# Side-chain preferences of a minibinder designed against ribosomal protein uL16

The target is large ribosomal subunit protein uL16 of *Bacteroides fragilis*: MLQPKKTKFRRQQKGRAKGNAQRGNQLAFGSFGIKALETKWITGRQIEAARIAVTRYMQRQGQIWIRIFPDKPITRKPADVRMGKGKGSPEGFVAPVTPGRIIIEAEGVSYEIAKEALRLAAQKLPITTKFVVRRDYDIQNQNA

The starting design is an 86-residue minibinder: DEDEELEELLKLLIKIADEIMMEAYKLFIYYKRKLEEAEDSDDDDEELEELYEEIIEAIMQIMNSAMNFKGKVTLDLEEVQERMRQ

Folding the sequences together gives this model.
């Protein structure tokens, strides 16, 4: 007879705590990023638009990391609003985000460049976001 | 001539980056499904779930590297194309 619950308690104490920290609520790659402040489904086109905005502003400087990808299948039929747009590969998928989820990270540029680049990217997304800086980054002592 | 050869090389690099991203995305979806199956299983295999999470993160790194590369190559392509229009 199985014990009544092998349950989420024990897993959460060990692997889940590390996995949750790694599942997109903390900066993992860059010194700067934007974090979702609300729950929403984000389309691949919105993610692409945000990526392009950051890349254009940063030109050849630095690097970006996209932390969300369309991985949730949707069963809704495409709306007629897509009539003038072909079906790209990820149109049947969305990226679900929740408050606290890191969406884009940036590195290799100054605080001022990263803040503006990520602000432009946030304009392409259907959610309110917050600009965040890695915990060990000290703006008072940052490299000008 | 040299600009024409450079343009074709840059277009090829973009195509290669797109192919890498497409194949990586297929793997990303596959392992996201495997992780969900492992999380929903009655066998609470924490090590297997951690393995899938590590694989997914590695795949995301590949996609991001390809995206960064494509972004820079695209800017170079645009410069070459503008030169050729003069």
């Amino acid at each position: 007879m199985l014990q009544p619950k092998k349950t989420k308690f024990r897993r959460q104490q060990k692997g889940r705590a590390k996995g949750n920290a790694q599942r997109g609520n903390q900066l993992a790659f860059g010194s700067f990023g934007i974090k979702a402040l609300e729950t929403k489904w984000i389309t691949g086109r919105q993610i692409e638009a945000a990526r392009i905005a950051v890349t254009r502003y940063m030109q050849r400087q630095g690097q970006i990391w996209i932390r969300i990808f369309p991985d949730k299948p949707i069963t809704r039929k495409p709306a007629d609003v897509r009539m003038g747009k072909g079906k790209g590969s990820p149109e049947g998928f969305v990226a679900p985000v929740t408050p606290g989820r890191i969406i884009i990270e940036a590195e290799g540029v100054s605080y001022e460049i990263a803040k503006e680049a990520l602000r432009l990217a946030a304009q392409k997304l259907p959610i309110t976001t917050k600009f965040v800086v890695r915990r060990d980054y000290d703006i008072q002592n940052q490299n000008a | 001539d040299e600009d024409e050869e450079l343009e074709e090389l840059l277009k090829l690099l973009i195509k290669i980056a797109d192919e890498i991203m497409m194949e990586a995305y297929k793997l990303f979806i596959y392992y996201k499904r495997k992780l969900e199956e492992a999380e929903d299983s009655d066998d609470d295999d924490e090590e297997l779930e951690e393995l899938y999470e590590e694989i997914i993160e590695a795949i995301m790194q590949i996609m991001n590297s390809a995206m960064n590369f494509k972004g820079k190559v695209t800017l170079d392509l645009e410069e070459v194309q503008e030169r050729m229009r003069q």

The binder's first helix lies against target Phe69, Pro70, Asp71 and Phe93. Its second crosses the target strand around Ile66 and continues to Arg56 and Arg60, while the connecting loop faces the target's basic N-terminal segment. All structures and binding effects described here are computed, not measured. Each variant modifies the incumbent, the best binder so far, and is compared with it.

## The first helix and the flanks of the site

The first variant changes Met22 to His, Asp44 to Gln and Asp76 to Tyr. Met22 has no stable partner, whereas the aspartates pair with target Arg11 and Arg60, respectively. With these replacements, the binder is predicted to bind much as before, and the starting design stays. In a shifted pose, Gln44 is disengaged and Tyr76 rests against Arg60; new contacts elsewhere may offset the lost salt bridges.

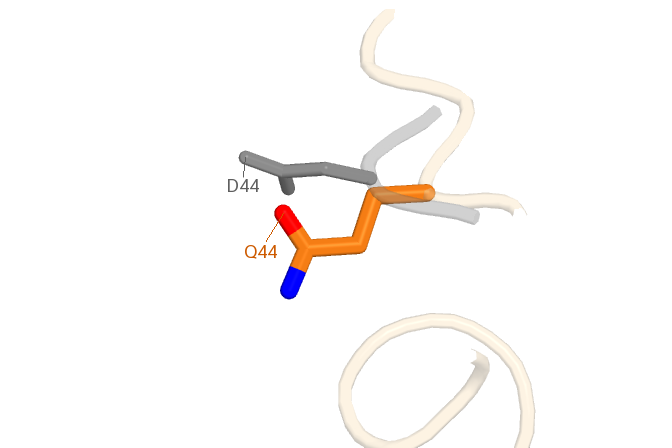
Asp44 to Gln, with the old side chain (gray) overlaid on the new (orange) in the new pose, and no target residue (otherwise blue) near enough to draw. In every panel, a dashed line is a polar contact in that particular model; the text goes by what most predictions agree on, which may be fewer bonds.

Tyr25 to His, Glu39 to Gln and Glu82 to Ala come together. Tyr25 hydrogen-bonds to the backbone of target Pro70, Glu39 pairs with target Arg16, and Glu82 is free. The predicted hold is tighter, and this variant becomes the incumbent. His25 keeps the hydrogen bond and meets target Phe93, while Gln39 bonds through its backbone to target Arg11. No single replacement can take the credit.

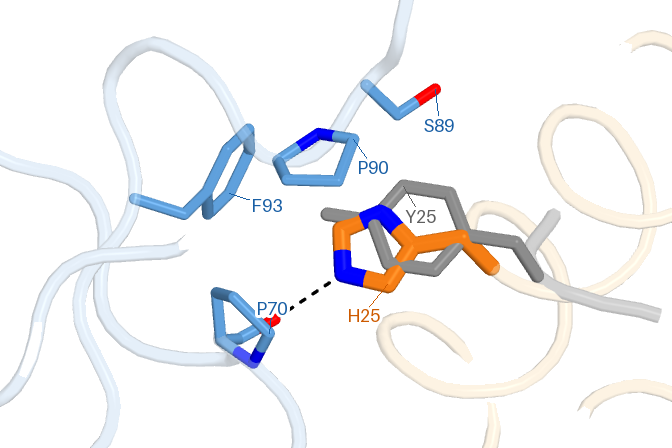
Tyr25 to His, with target Pro70, Ser89, Pro90 and Phe93.

Gly71 to Thr alters a second-helix residue that only grazes target Arg51 and Thr55. Computed affinity declines, so glycine is retained. Thr71 hydrogen-bonds to Arg51 and touches Thr55, but the pose moves, separating binder Phe28 from target Phe69 and binder Leu75 from target Gln59. Glycine may allow a close approach that a side chain obstructs.

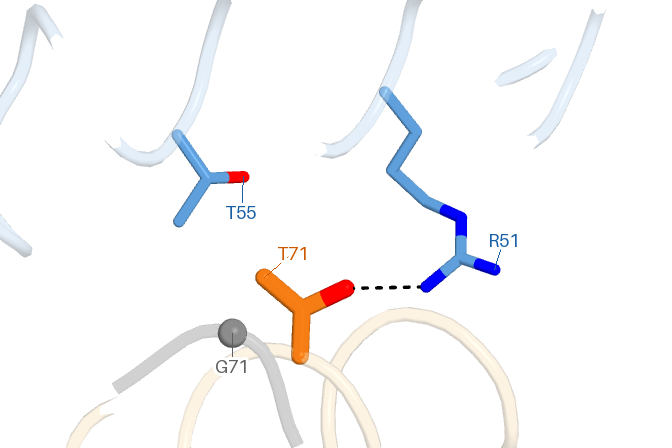
Gly71 to Thr, with target Arg51 and Thr55.

His25 to Trp enlarges the ring beside target Pro70 and Phe93, and Asp43 to Glu lengthens an unengaged loop residue. The change is predicted to be roughly neutral and is not kept. Trp25 preserves the hydrogen bond and extends over target Gly88, Ser89 and Pro90. However, the pose shifts and binder Leu75 leaves target Gln59, possibly cancelling a gain.

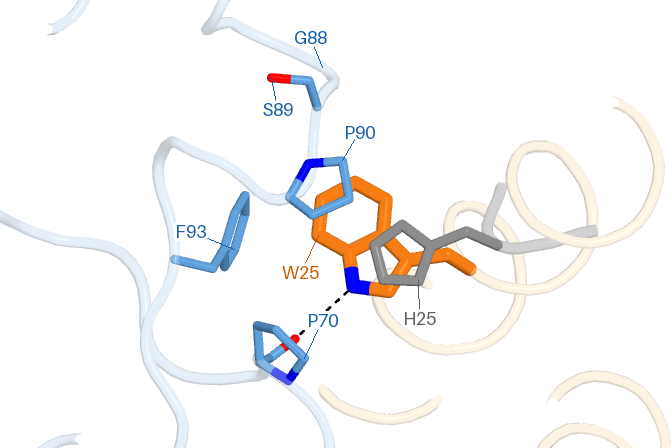
His25 to Trp, with target Pro70, Gly88, Ser89, Pro90 and Phe93.

Gln39 to Lys affects the residue whose backbone bonds to target Arg11. Modelled binding holds, and the incumbent stands. Lys39 sits near target Arg10, Lys18 and Arg23, where repulsion may be balanced by a salt bridge from binder Asp44 to Arg11 in the altered pose.

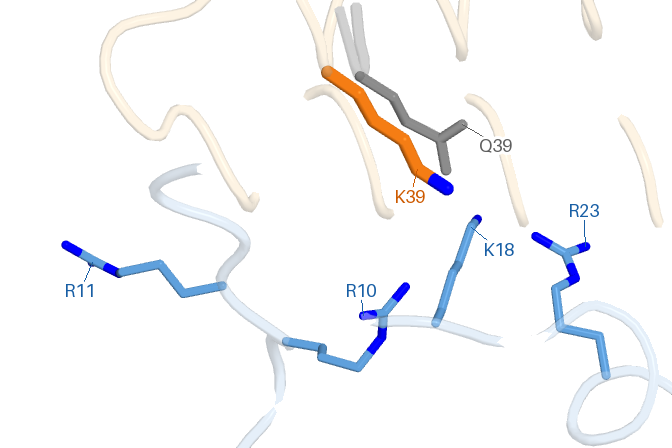
Gln39 to Lys, with target Arg10, Arg11, Lys18 and Arg23.

## The middle of the second helix

The next variant combines Asp42 to Glu, Met60 to Lys and Gly71 to Gln. Asp42 brushes target Thr7, Met60 lies against target Arg67 and Phe69, and Gly71 skims target Arg51 and Thr55. So altered, the binder is expected to bind more loosely and is set aside. Glu42 pairs with target Arg10 and Gln71 bonds to Thr55, but Lys60 approaches the like charge of target Arg101 and the pose moves. The earlier threonine result makes position 71 a plausible contributor.

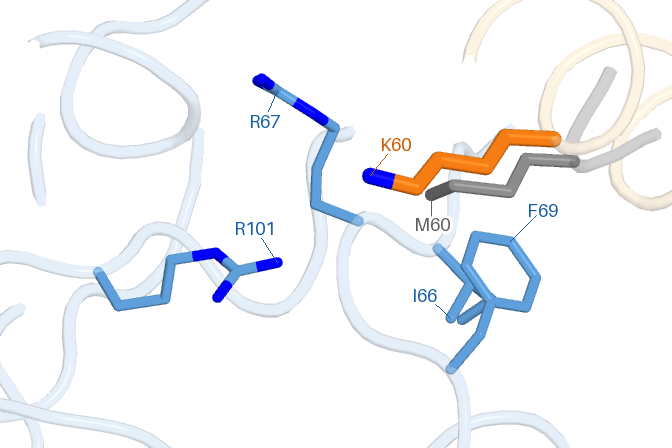
Met60 to Lys, with target Ile66, Arg67, Phe69 and Arg101.

Thr74 to Glu places a charge at a position without lasting target contact. It leaves the predicted hold tighter and is carried forward. Glu74 forms a salt bridge with target Arg51, an attraction that apparently outweighs its proximity to target Glu48.

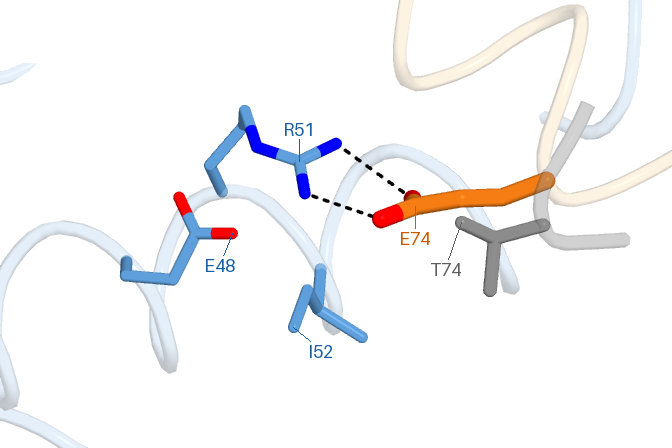
Thr74 to Glu, with target Glu48, Arg51 and Ile52.

## The two helical faces and the connecting loop

Ile29 to Val shortens a first-helix side chain touching target Asp71 and Phe93. Computed affinity shows no real departure from the incumbent, which keeps isoleucine. Val29 loses Asp71 but still reaches Phe93, suggesting that the extra carbon contributes little.

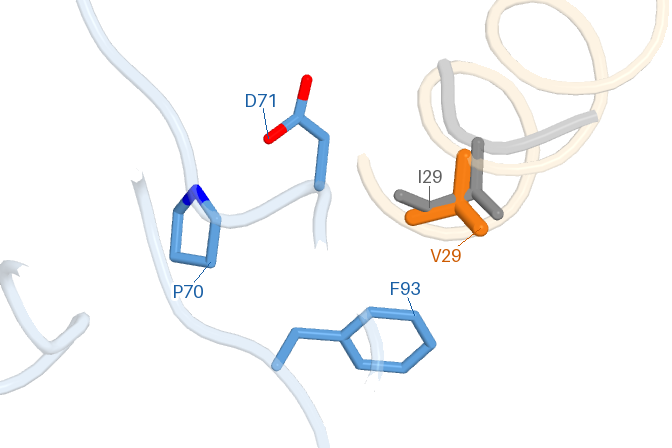
Ile29 to Val, with target Pro70, Asp71 and Phe93.

Asp40 to Val, Gly71 to Leu and Glu74 to Lys replace, respectively, an unengaged residue, the glycine near target Thr55 and the partner of target Arg51. The prediction is a far worse binder, which is discarded. Leu71 meets Thr55, but Val40 and Lys74 find no partner, the pose shifts, and binder Lys70 loses its salt bridge to target Glu48. Bulk at 71 and charge reversal at 74 may both contribute.

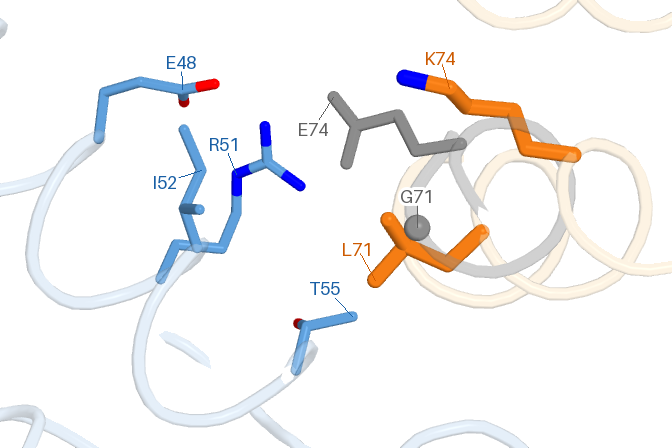
Gly71 to Leu and Glu74 to Lys, with target Glu48, Arg51, Ile52 and Thr55.

His25 to Phe accompanies Gln39 to Glu and Ser41 to Asp. His25 bonds to the backbone of target Pro70; the other two lightly touch target Arg10, with Gln39 also near Arg11. Predicted binding worsens greatly, and the incumbent remains. Glu39 regains target Arg16, Asp41 is free, and the binder repositions. Phe25 contacts target Pro70 and Asp71 but its ring cannot donate a hydrogen bond, a possible cause that this variant does not isolate.

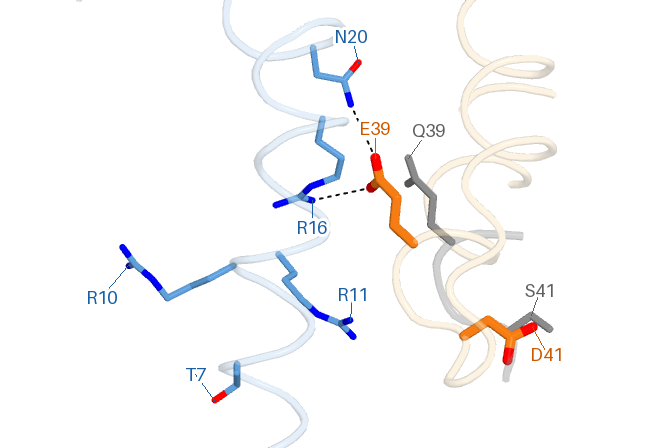
Gln39 to Glu and Ser41 to Asp, with target Arg10, Arg11, Arg16 and Asn20.

Another variant makes His25 to Ile, Phe28 to Lys and Glu57 to Gln. His25 bonds to target Pro70, Phe28 covers target Phe69 and Asp71, and Glu57 has no regular partner. The resulting binder is predicted to bind far more loosely and is dropped. Ile25 touches Pro70 without a hydrogen bond, while Lys28 pairs with Asp71 but abandons Phe69. The salt bridge seemingly cannot make up for the lost bond and aromatic contact.

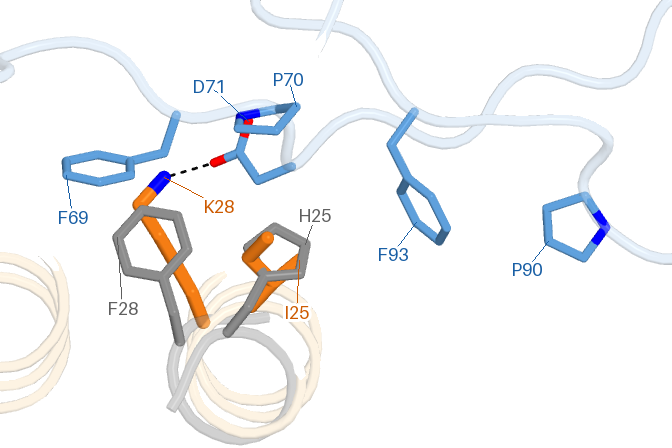
Phe28 to Lys and His25 to Ile, with target Phe69, Pro70, Asp71 and Phe93.

His25 to Trp returns at the target Pro70 contact, now with Glu23 to Asp at an unengaged position. The modelled hold is slightly tighter, and both are kept. Trp25 maintains the hydrogen bond and reaches target Ser89, Pro90 and Phe93, while binder Met22 also meets Pro90. The broad indole may help, although its earlier neutral result suggests that any benefit is small and depends on context.

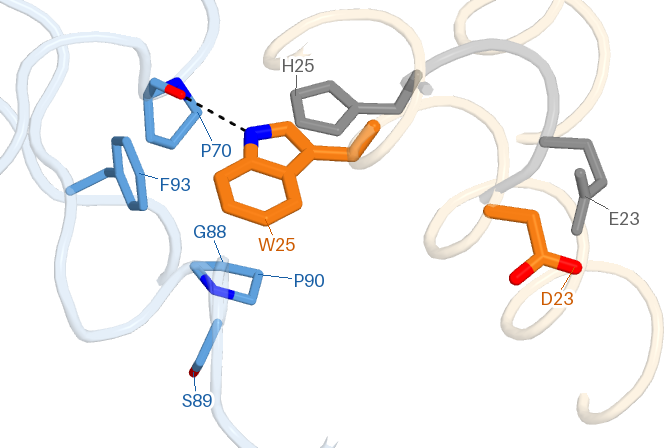
His25 to Trp and Glu23 to Asp, with target Pro70, Ser89, Pro90 and Phe93.

## From target Phe69 to Arg56 and Arg60

Asp43 to Glu, Met60 to Lys and Glu79 to Asp follow. Asp43 is free, Met60 touches target Phe69, and Glu79 pairs with target Arg60. Computed affinity improves slightly, giving a new incumbent. Lys60 and Asp79 keep those partners, and binder Met67 loses Phe69, so the contacts do not explain the gain.

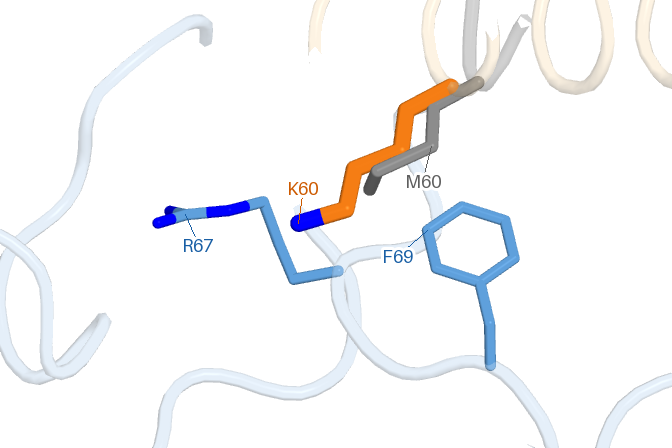
Met60 to Lys, with target Arg67 and Phe69.

Glu78 to Trp replaces a second-helix residue salt-bridged to target Arg56. The prediction is a slightly better binder, which becomes the incumbent. Trp78 lies across target Ile52, Thr55 and Arg56. Covering their nonpolar portions is probably worth a little more than the former ion pair.

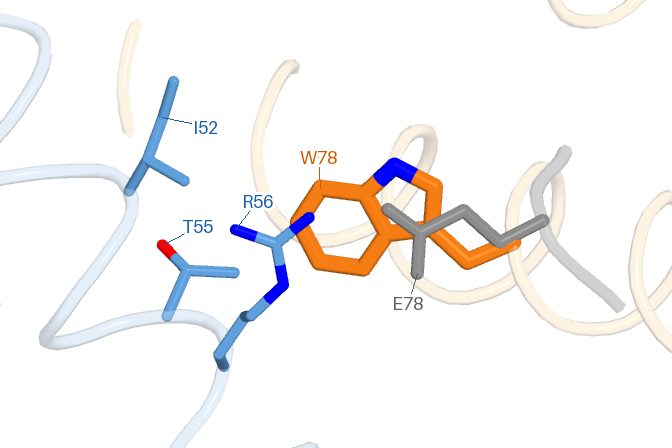
Glu78 to Trp, with target Ile52, Thr55 and Arg56.

Asp23 to Gly is combined with Lys32 to Arg and Lys60 to Glu. Asp23 is unengaged, Lys32 both lies against and pairs with target Asp71, and Lys60 touches target Phe69. Predicted binding worsens, and none is retained. Arg32 keeps the salt bridge without the close fit, while Glu60 keeps Phe69 and pairs with target Arg23. Poorer packing or a helix destabilized by glycine could be responsible.

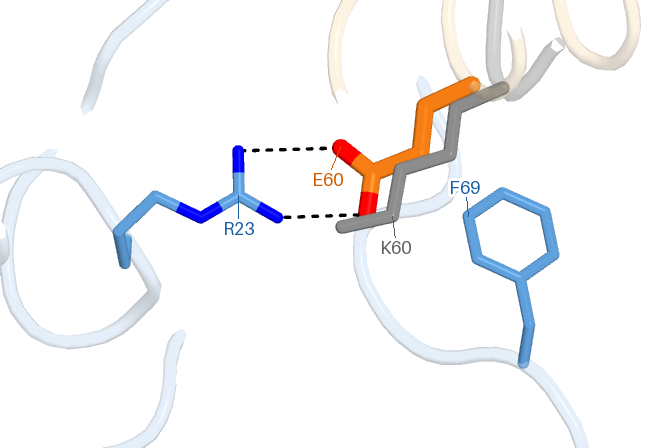
Lys60 to Glu, with target Arg23 and Phe69.

Asp76 to Tyr, now made alone, replaces a salt-bridge partner of target Arg60. With tyrosine in place, the binder is expected to bind about as before, and aspartate stays. The ring rests against Arg60, perhaps substituting for the ion pair while binder Asp79 still supplies a countercharge.

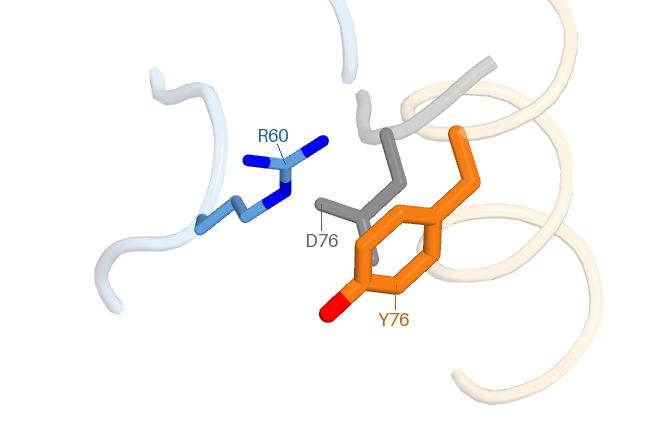
Asp76 to Tyr, with target Arg60.

## The interface as a whole

The best design is the incumbent established by Glu78 to Trp: DEDEELEELLKLLIKIADEIMMDAWKLFIYYKRKLEEAQDSDEDDEELEELYEEIIEAIKQIMNSAMNFKGKVELDLWDVQARMRQ

It is predicted to bind far better than the starting design, with a confidently modelled interface. Its replacements are Asp23, Trp25, Gln39, Glu43, Lys60, Glu74, Trp78, Asp79 and Ala82.

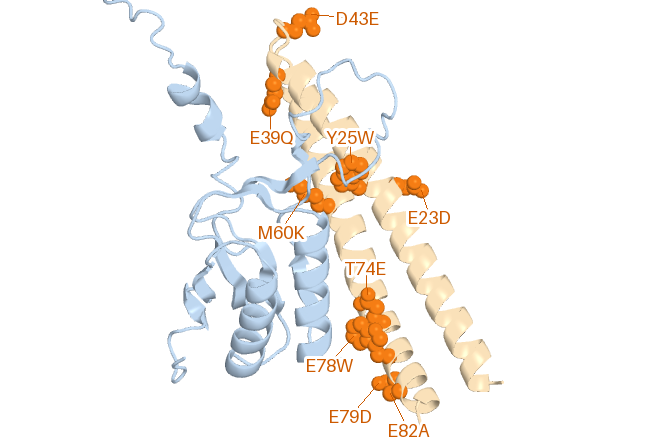
The final complex, with the target pale blue, the binder pale orange and side chains that differ from the start as orange spheres.

On the binder's first helix, the predictions favor a ring at 25 that can donate a hydrogen bond to the backbone of target Pro70, such as histidine or tryptophan. They also support keeping Phe28 against target Phe69, isoleucine or valine at 29 against target Phe93, and Lys32 beside target Asp71, although the evidence for 25, 28 and 32 comes from combined replacements.

On the second helix, they favor glycine at 71, glutamate at 74 for target Arg51 and, modestly, tryptophan at 78. Acidic residues at 76 and 79 meet target Arg60, though 76 tolerates tyrosine. Binder Asn64 and Asn68 bond to the target strand's backbone, with Met63 and Met67 making contacts alongside, but these positions are untested.

The predictions argue against added bulk at 71 and, less directly, against a positive charge at 74, a side chain lacking a donor at 25, or loss of the ring at 28. Extra salt bridges to the target's N-terminal segment bring no consistent predicted gain.